# Interface review: an antibody Fv against an Anaerococcus helix-turn-helix protein

The target is a DNA-binding helix-turn-helix protein from Anaerococcus: MKDRIKKIRKTLGLSGEKFGENIGLKRSSISQLETGTNNPTDQVIKSICLAYNVNENWLRTGNGEMFIETKDSFLDSISKQFNLEELDVKILESYIDLPPEKRQVIKDYLKSLNK

The starting binder is an antibody Fv: VH: QVQLVQSGAEVKKPGASVKVSCKASGYTFTSYLISWVRQAPGQGLEWMGVIMGSGSTLYAQKLQGRVTMTTDTSTSTAYMELRSLRSDDTAVYYCARVSYTGMDVWGQGTTVTVSS VL: DIQMTQSPSSLSASVGDRVTITCRASEDIDDYLSWYQQKPGKAPKLLIYAADSLRTGVPSRFSGSGSGTDFTLTISSLQPEDFATYYCQQTLQPHTFGQGTKLEIK

Modelled complex:
Amino acid sequence: MKDRIKKIRKTLGLSGEKFGENIGLKRSSISQLETGTNNPTDQVIKSICLAYNVNENWLRTGNGEMFIETKDSFLDSISKQFNLEELDVKILESYIDLPPEKRQVIKDYLKSLNK
Amino acid sequence: QVQLVQSGAEVKKPGASVKVSCKASGYTFTSYLISWVRQAPGQGLEWMGVIMGSGSTLYAQKLQGRVTMTTDTSTSTAYMELRSLRSDDTAVYYCARVSYTGMDVWGQGTTVTVSS
Amino acid sequence: DIQMTQSPSSLSASVGDRVTITCRASEDIDDYLSWYQQKPGKAPKLLIYAADSLRTGVPSRFSGSGSGTDFTLTISSLQPEDFATYYCQQTLQPHTFGQGTKLEIK
């Protein structure tokens, strides 16, 4: 895990200080994580993944890809949290992919169904 | 094998736009960044910008407002569009994969010539 | 932006010579420094990353040293295939390249 944290930072071209700023950690805390002096908590792991769009399974195990798209990360999190079916996820993805004006058409239709 | 294959040479007039493609193969596209670098005839390398795994971009200040970098993950392809072309935009344009080691894989280059 | 200055701009040497190229950063970049080799008509090729780490497959006659602001690329015994232009690059975002050093074989 420590090596993968360092690889994220180096790939993004960030100093330890800048890497830590987006996840609420000081430079020294980043150094301790990257040397293995401290193990990251679940909260720190999730913070890294959210801030830098990192695949949590890859960070924890090395399996899979380093980065995932923000949309895919969001949809995966919601699907797991609410136990969504495949169709539910596809509906959400399709809606997110619509331009704002087309989303407004759907909103207006849904408003017309409420009295 | 890991490679980046770029679109062919372009000849453009001043004021036009150019869009260069960079198709990746042999690796997982979303696990690396793509950067664009250009080189005018007889000159050194000039960094143009980078597109990150999130889709976020960072452009060279000199090119801000004239350049757009995008990706299509379904085709593992990166794109660089440069608008309002000038004669001093004549260069070879490279895409490069960025890892923790730096720009470890480069495309073959795309020559863009801007002339009246 | 961080400026990278290479020295010398050009250099002539003979096969077997020890060659040294330097790169200076305008501010402390720690070990965020890579070296590239570019031959005419070809894309650059990564030689060294993190100031002193040799990329797999690069001949051991190439070495890098330095940290902070002053960096050196050394070729311990110059070979005919080593004539090229060499670039340093600082790898904090935004990236910047040195102006290049042209190495010519006598």
């Amino acid at each position: 895990m420590k090596d993968r944290i360092k690889k994220i930072r180096k790939t993004l071209g960030l100093s330890g200080e800048k890497f830590g700023e987006n996840i609420g950690l000081k430079r020294s805390s980043i150094s301790q994580l990257e040397t293995g002096t401290n193990n990251p908590t679940d909260q720190v792991i999730k913070s890294i993944c959210l801030a830098y769009n990192v695949n949590e399974n890859w960070l924890r195990t090395g399996n899979g890809e380093m980065f995932i798209e923000t949309k895919d990360s969001f949809l995966d999190s919601i699907s797991k949290q609410f136990n969504l079916e495949e169709l539910d996820v596809k509906i959400l993805e399709s809606y997110i992919d619509l331009p704002p004006e087309k989303r407004q058409v759907i909103k207006d239709y849904l408003k017309s169904l409420n009295k | 094998q890991v490679q980046l294959v770029q679109s062919g040479a372009e000849v453009k007039k001043p004021g036009a736009s150019v869009k260069v493609s960079c198709k990746a193969s042999g690796y997982t596209f979303t696990s690396y960044l793509i950067s664009w670098v250009r080189q005018a005839p007889g000159q050194g390398l000039e960094w143009m910008g980078v597109i990150m795994g999130s889709g976020s971009t960072l452009y060279a200040q000199k090119l801000q407002g004239r350049v757009t970098m995008t990706t299509d993950t379904s085709t593992s392809t990166a794109y660089m569009e440069l608008r309002s072309l000038r004669s001093d935009d004549t260069a070879v344009y490279y895409c490069a994969r960025v890892s923790y080691t730096g720009m470890d894989v480069w495309g073959q280059g795309t020559t863009v010539t801007v002339s009246s | 932006d961080i400026q990278m200055t290479q020295s010398p701009s050009s250099l002539s040497a003979s096969v077997g010579d020890r060659v040294t190229i330097t790169c200076r950063a305008s501010e402390d970049i720690d070990d965020y420094l890579s070296w590239y080799q570019q031959k005419p008509g070809k894309a650059p090729k990564l030689l060294i990353y993190a100031a002193d780490s040799l990329r797999t497959g690069v001949p051991s006659r190439f070495s890098g040293s330095g940290s902070g602001t002053d960096f050196t690329l050394t070729i311990s015994s110059l070979q005919p295939e080593d004539f090229a232009t060499y670039y340093c690059q600082q790898t904090l975002q935004p990236h910047t390249f040195g102006q290049g050093t042209k190495l010519e074989i006598k």

Numbering is sequential along each chain. Binder residues always carry VH or VL, and residues without a prefix are the target's. All structures and effects described here come from computation, not experiment.

The starting Fv covers two parts of the target. A basic helix bearing K7, R9, K10 and T11 runs into a loop at G13 to S15, and this stretch faces mainly VL and CDR-H3. A second loop, where hydrophobic M66, F67 and I68 lie between acidic E65 and E69, faces CDR-H1. Each candidate is compared with its parent, the best design so far.

## The basic helix and its flanking contacts

Candidate 1 is VH S31N + VH Y32E + VL Y32D. In CDR-H1, VH S31 hydrogen-bonds to E65 and the M66 backbone, and VH Y32 grazes F67. In CDR-L1, VL Y32 rests against K10 and L14 and hydrogen-bonds to R9 and the L14 backbone. For binding to the target, the set is predicted to be beneficial, and it becomes the parent. VL D32 forms salt bridges with R9 and K10, while the new VH residues make little contact. Charge pairing is the likely gain, though no replacement is isolated.

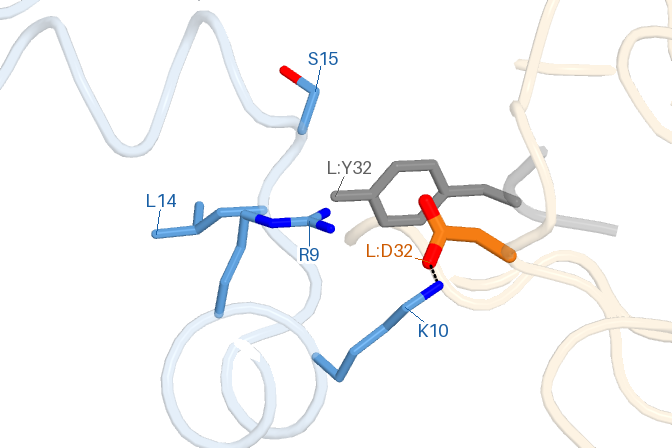
VL Y32D beside R9, K10, L14 and S15, with the old side chain gray, the new one orange and target residues blue. Dashes in these pictures mark polar contacts in a single prediction; the text follows the consensus of the predictions, so the two can differ.

Candidate 2 is VH T28N + VL L92I. VH T28 has no stable contact in this parent, and VL L92 in CDR-L3 lies against L14 and S15. If you make these replacements, predicted binding goes down. VH N28 reaches E65, but VL I92 only brushes G13 and S15. Isoleucine branches nearer the backbone and may fit this loop less well.

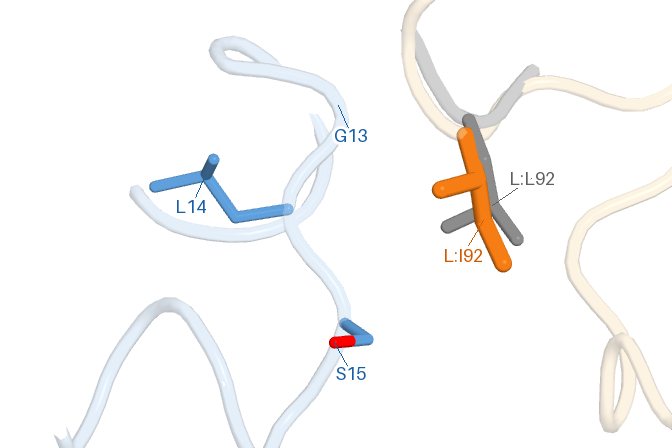
VL L92I beside G13, L14 and S15.

Candidate 3 is VH L33F + VL D31E + VL D32P. VH L33 contacts T11 and F67, VL D31 pairs with K10, and VL D32 with both R9 and K10. Introduced into this binder, the set is a large predicted setback. No reliable bound arrangement emerges. Proline removes a charge and constrains the backbone, but either of the enlarged side chains could also contribute.

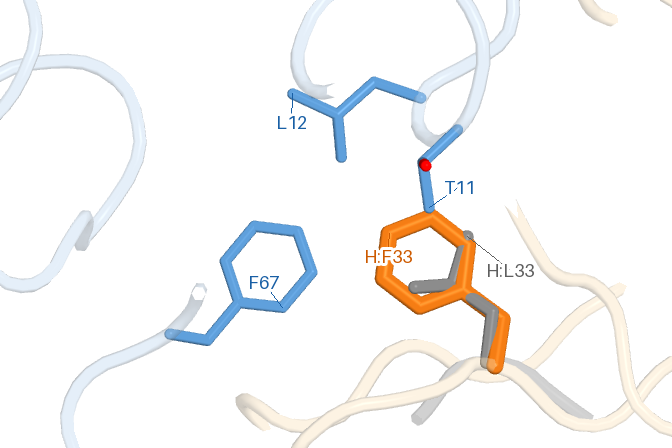
VH L33F, laid onto the parent's pose, beside T11, L12 and F67.

Candidate 4 is VH T30K + VH V98L + VH Y100E. VH T30 grazes S73. In CDR-H3, VH V98 grazes T11, and VH Y100 lies against K7 while its backbone hydrogen-bonds to T11. These replacements are expected to lower affinity sharply. VH E100 keeps both contacts, VH L98 still grazes T11, and VH K30 brushes E65, so the contacts do not explain the drop.

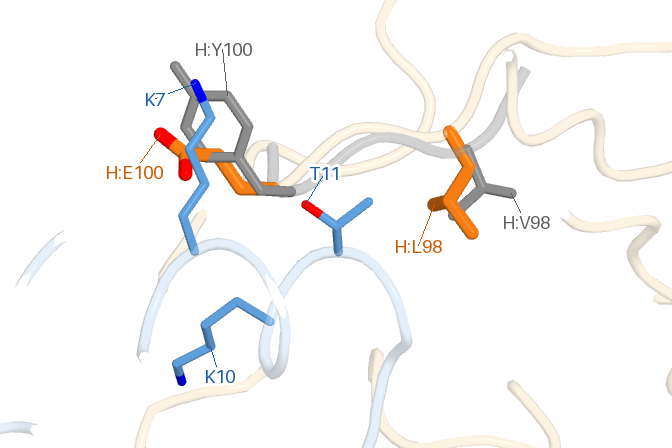
VH Y100E and VH V98L beside K7, K10 and T11.

Candidate 5 is VH S99T + VL T91N + VL L92I. VH S99 lightly touches K10 and T11, VL T91 grazes G13, and VL L92 covers L14 and S15. As a result of these replacements, predicted affinity decreases. The first two positions remain marginal. VL Q93 gains a hydrogen bond to the L12 backbone, but VL I92 again loses L14, which suggests that leucine's shape matters.

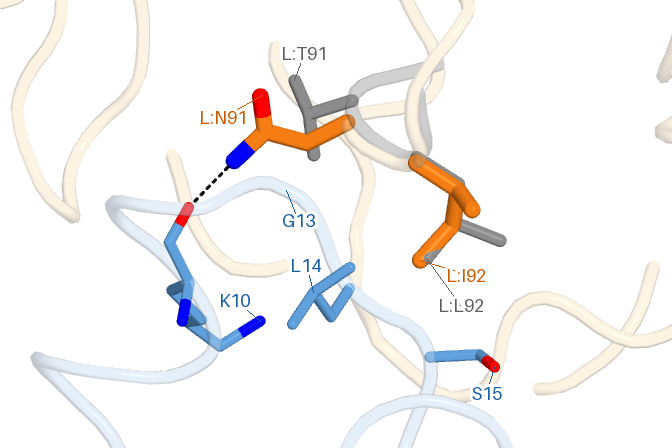
VL L92I and VL T91N beside K10, G13, L14 and S15.

## The surface around L12 and F67, and the K10 edge

Candidate 6 is VH T30R + VH M52F + VH G53P. VH T30 grazes S73, and the two CDR-H2 residues have no consistent contact. For binding, the combination is computed to be beneficial, and it is carried forward as the parent. VH R30 forms a salt bridge with E69, VH F52 meets L12, and VH P53 meets F67. A charge pair and two hydrophobic contacts plausibly share the credit.

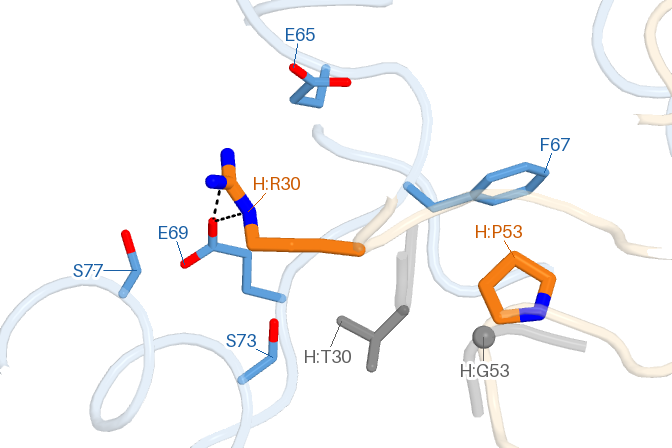
VH T30R and VH G53P with E65, F67, E69, S73 and S77.

Candidate 7 is VH F52H + VL D31T + VL L92K. VH F52 contacts L12, VL D31 pairs with K10, and VL L92 covers L14 and S15. If you make these replacements, predicted binding falls steeply. The Fv cannot be placed with confidence. Likely costs are the missing acid and two polar substitutes for hydrophobic residues, one bringing positive charge toward a basic region.

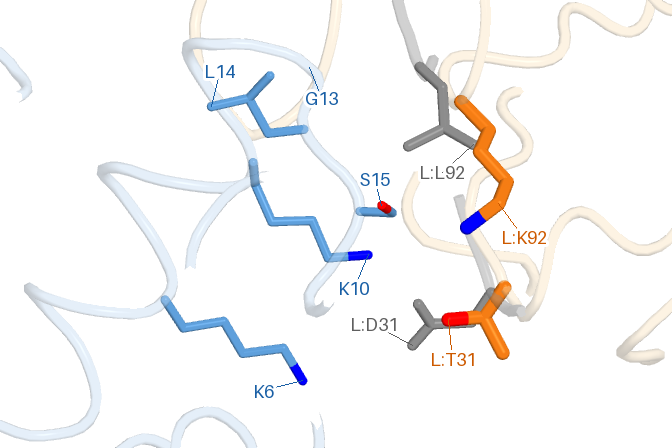
VL L92K and VL D31T, laid onto the parent's pose, with K6, K10 and G13 to S15.

Candidate 8 is VH N31K + VH L33Y + VH S99T. VH N31 now contacts F67 and hydrogen-bonds to its backbone, VH L33 touches T11 and F67, and VH S99 skims K10 and T11. In this binder, the set is a major setback for modelled binding. VH K31 lies against E65, and VH Y33 against T11 and L12. Although VL gains salt bridges to K6 and R27, CDR-H2 loses L12 and F67, perhaps displaced by the larger side chains.

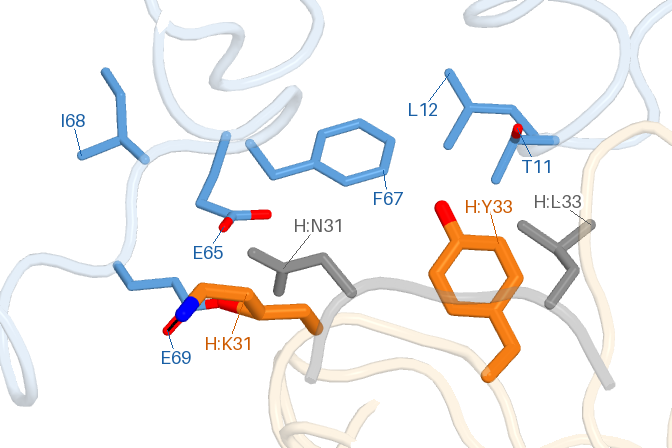
VH N31K and VH L33Y with T11, L12, E65 and F67 to E69.

Candidate 9 is VH Y100E + VL D31Y. VH Y100 contacts K7 and T11, and VL D31 pairs with K10. The replacements are expected to lower affinity. VH E100 retains those contacts and adds K10, but VL Y31 finds no lasting partner. The lost salt bridge is a likely cause, although losing the VH ring may also count.

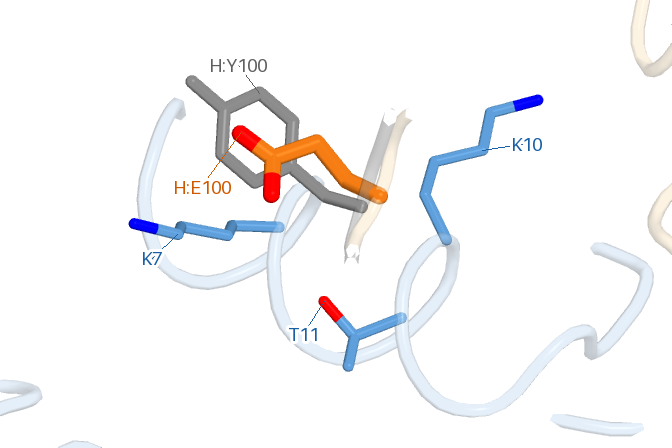
VH Y100E beside K7, K10 and T11.

Candidate 10 is VH R30T + VH N31S + VH F52M, restoring three starting residues. The parent's side chains engage E69, F67 and L12, respectively. As a result of the reversions, computed affinity decreases. All three positions keep only glancing contacts, although VH T28 picks up E65. This supports the parent's three residues as a group without separating them.

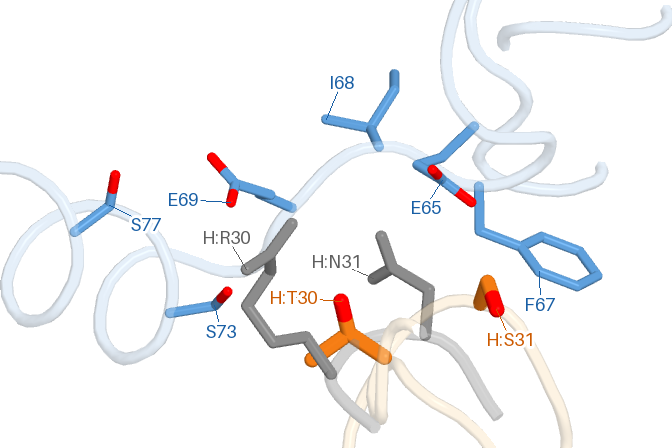
VH N31S and VH R30T with E65, F67 to E69, S73 and S77.

## The interface rim and the G13 to S15 loop

Candidate 11 is VH E32Y + VL S53E, a reversion in CDR-H1 and a replacement in CDR-L2. Neither old residue makes steady contact. For binding, the pair is predicted to be beneficial, and this design becomes the parent. Neither new residue engages the target either. Nearby, VH T28 and VH R30 gain contacts with E65, while VH N31 and VH L33 lose packing against F67. The effect may be indirect, through a resettling of CDR-H1.

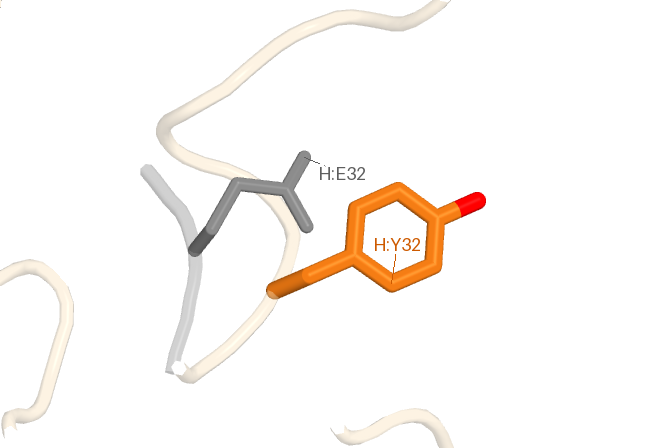
VH E32Y, with no target residue near enough to be drawn.

Candidate 12 is VH Y100F + VL D31N + VL L92Y. VH Y100 contacts K7, K10 and T11, VL D31 pairs with K10, and VL L92 covers L14 and S15. If you make these replacements, modelled binding goes far down. No dependable complex is obtained, so neutralizing the acid and crowding the loop with a ring are only possible explanations.

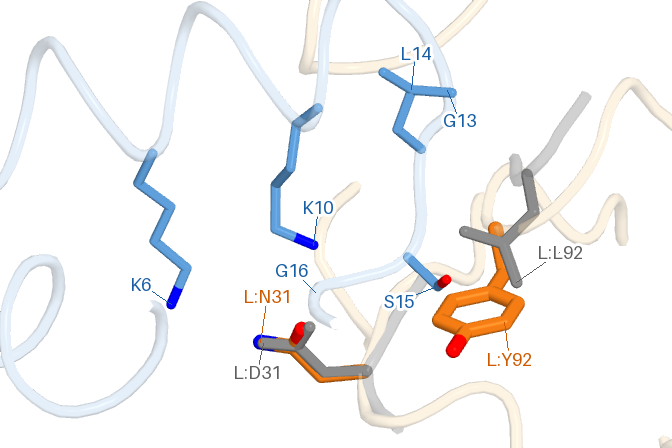
VL L92Y and VL D31N, laid onto the parent's pose, with K6, K10 and G13 to G16.

Candidate 13 is VL D32S + VL L92S. VL D32 pairs with K10, and VL L92 rests on L14 and S15. Introduced together, they are a severe setback for predicted binding. The Fv's placement is again uncertain. Serine offers neither charge nor much nonpolar surface, so two VL anchors probably weaken at once.

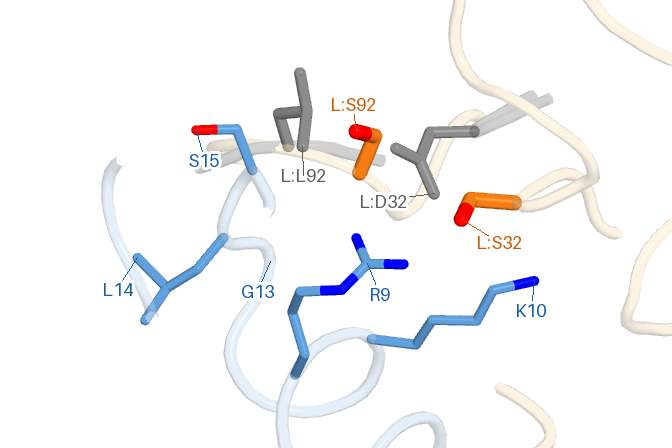
VL L92S and VL D32S with R9, K10 and G13 to S15.

## The E65 loop and the helix face under CDR-H3

Candidate 14 is VH N31M + VH F52W. In this parent, VH N31 hydrogen-bonds to E65 and the backbones of M66 and F67, and VH F52 contacts L12. The pair is expected to lower affinity. VH M31 lies against E65 and M66 without those bonds, and VH W52 only grazes L12. Added VL salt bridges to K6 and R9 apparently cannot offset the lost amide and looser aromatic fit.

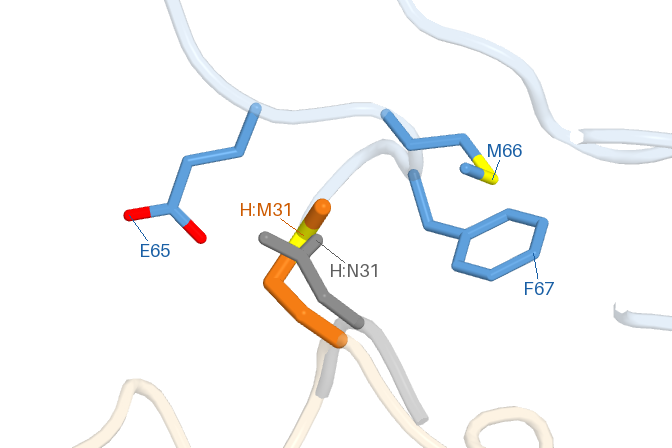
VH N31M beside E65, M66 and F67.

Candidate 15 is VH S99E + VH Y100F + VL D32M. VH S99 skims K10 and T11, VH Y100 contacts both as well as K7, and VL D32 pairs with K10. As a result of these replacements, modelled affinity decreases. VH F100 preserves the tyrosine's contacts, and VH E99 only brushes T11. VL M32 touches K10 and G13 but cannot form a salt bridge, the likeliest cost.

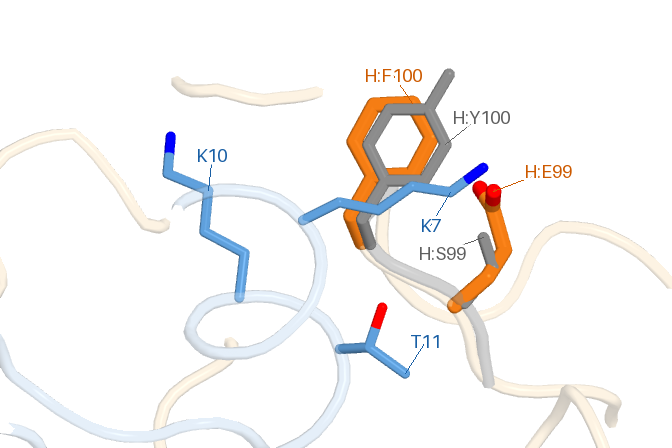
VH Y100F and VH S99E beside K7, K10 and T11.

Candidate 16 is VH S99Y + VL T91N. VH S99 lightly touches K10 and T11, and VL T91 grazes G13. For binding, the pair is predicted to be detrimental. VH Y99 reaches M66 and VL N91 stays marginal, while framework residue VH T73 loses a hydrogen bond to S73 and VL L92 loses S15. The added bulk may shift how the Fv sits.

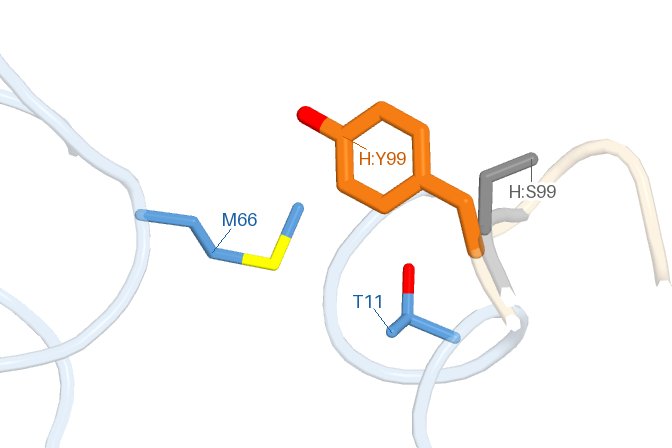
VH S99Y with T11 and M66.

Candidate 17 is VH S99Y + VL D32Q. VH S99 skims K10 and T11, and VL D32 pairs with K10. If you make both replacements, predicted binding drops greatly. VH Y99 now meets K7, and VL Q32 touches K10 without a charge pair. CDR-H1 loses hydrogen bonds to E65 and the F67 backbone, suggesting that a shifted fit compounds the lost charge.

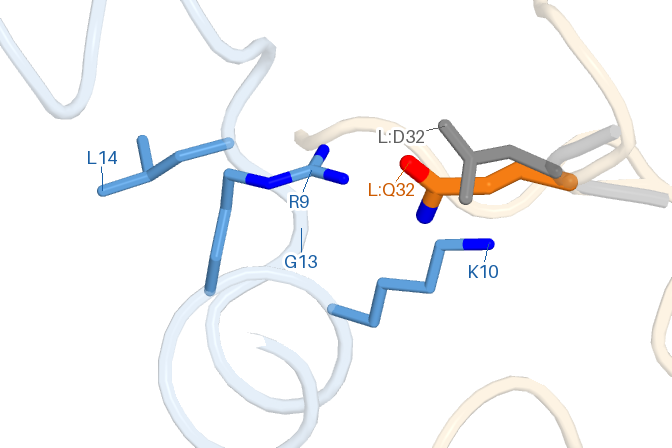
VL D32Q beside R9, K10, G13 and L14.

## The whole interface

The best design is candidate 11, which differs from the start by VH T30R + VH S31N + VH M52F + VH G53P + VL Y32D + VL S53E. It is predicted to bind far better than the starting Fv, with moderate confidence in the modelled interface.

Its sequence is: VH: QVQLVQSGAEVKKPGASVKVSCKASGYTFRNYLISWVRQAPGQGLEWMGVIFPSGSTLYAQKLQGRVTMTTDTSTSTAYMELRSLRSDDTAVYYCARVSYTGMDVWGQGTTVTVSS VL: DIQMTQSPSSLSASVGDRVTITCRASEDIDDDLSWYQQKPGKAPKLLIYAADELRTGVPSRFSGSGSGTDFTLTISSLQPEDFATYYCQQTLQPHTFGQGTKLEIK

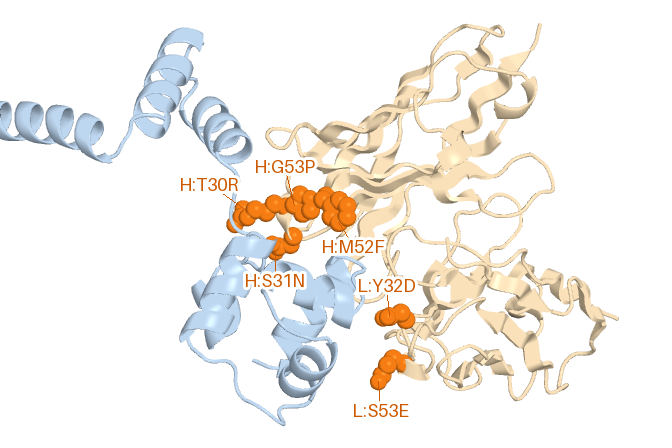
The final complex, with the target pale blue, the binder pale orange and side chains that differ from the start as orange spheres.

At the basic helix, the predictions favor aspartates at VL 31 and VL 32 to pair with K10, and tyrosine at VH 100 to lie against K7 and K10 while its backbone bonds to T11. At the adjoining loop, they favor leucine at VL 92 against L14 and S15, with the VL Q93 backbone bonded to G13.

At the acidic loop, they favor arginine at VH 30 for E69 and short hydrogen-bonding side chains nearby: VH T28 for E65, and VH N31 for E65 and the M66 and F67 backbone. Nonpolar VH L33, VH F52 and VH P53 cover T11, L12 and F67, respectively. In the framework, VH T73 bonds to S73, while VH D72 sits near the like-charged D76, a possible liability that remains untested.

The predictions disfavor removing either VL aspartate, exchanging VL L92, VH N31, VH F52 or VH Y100 for the alternatives tried, and enlarging VH L33 or VH S99. Every candidate combines replacements, so each of these single-position preferences is an inference.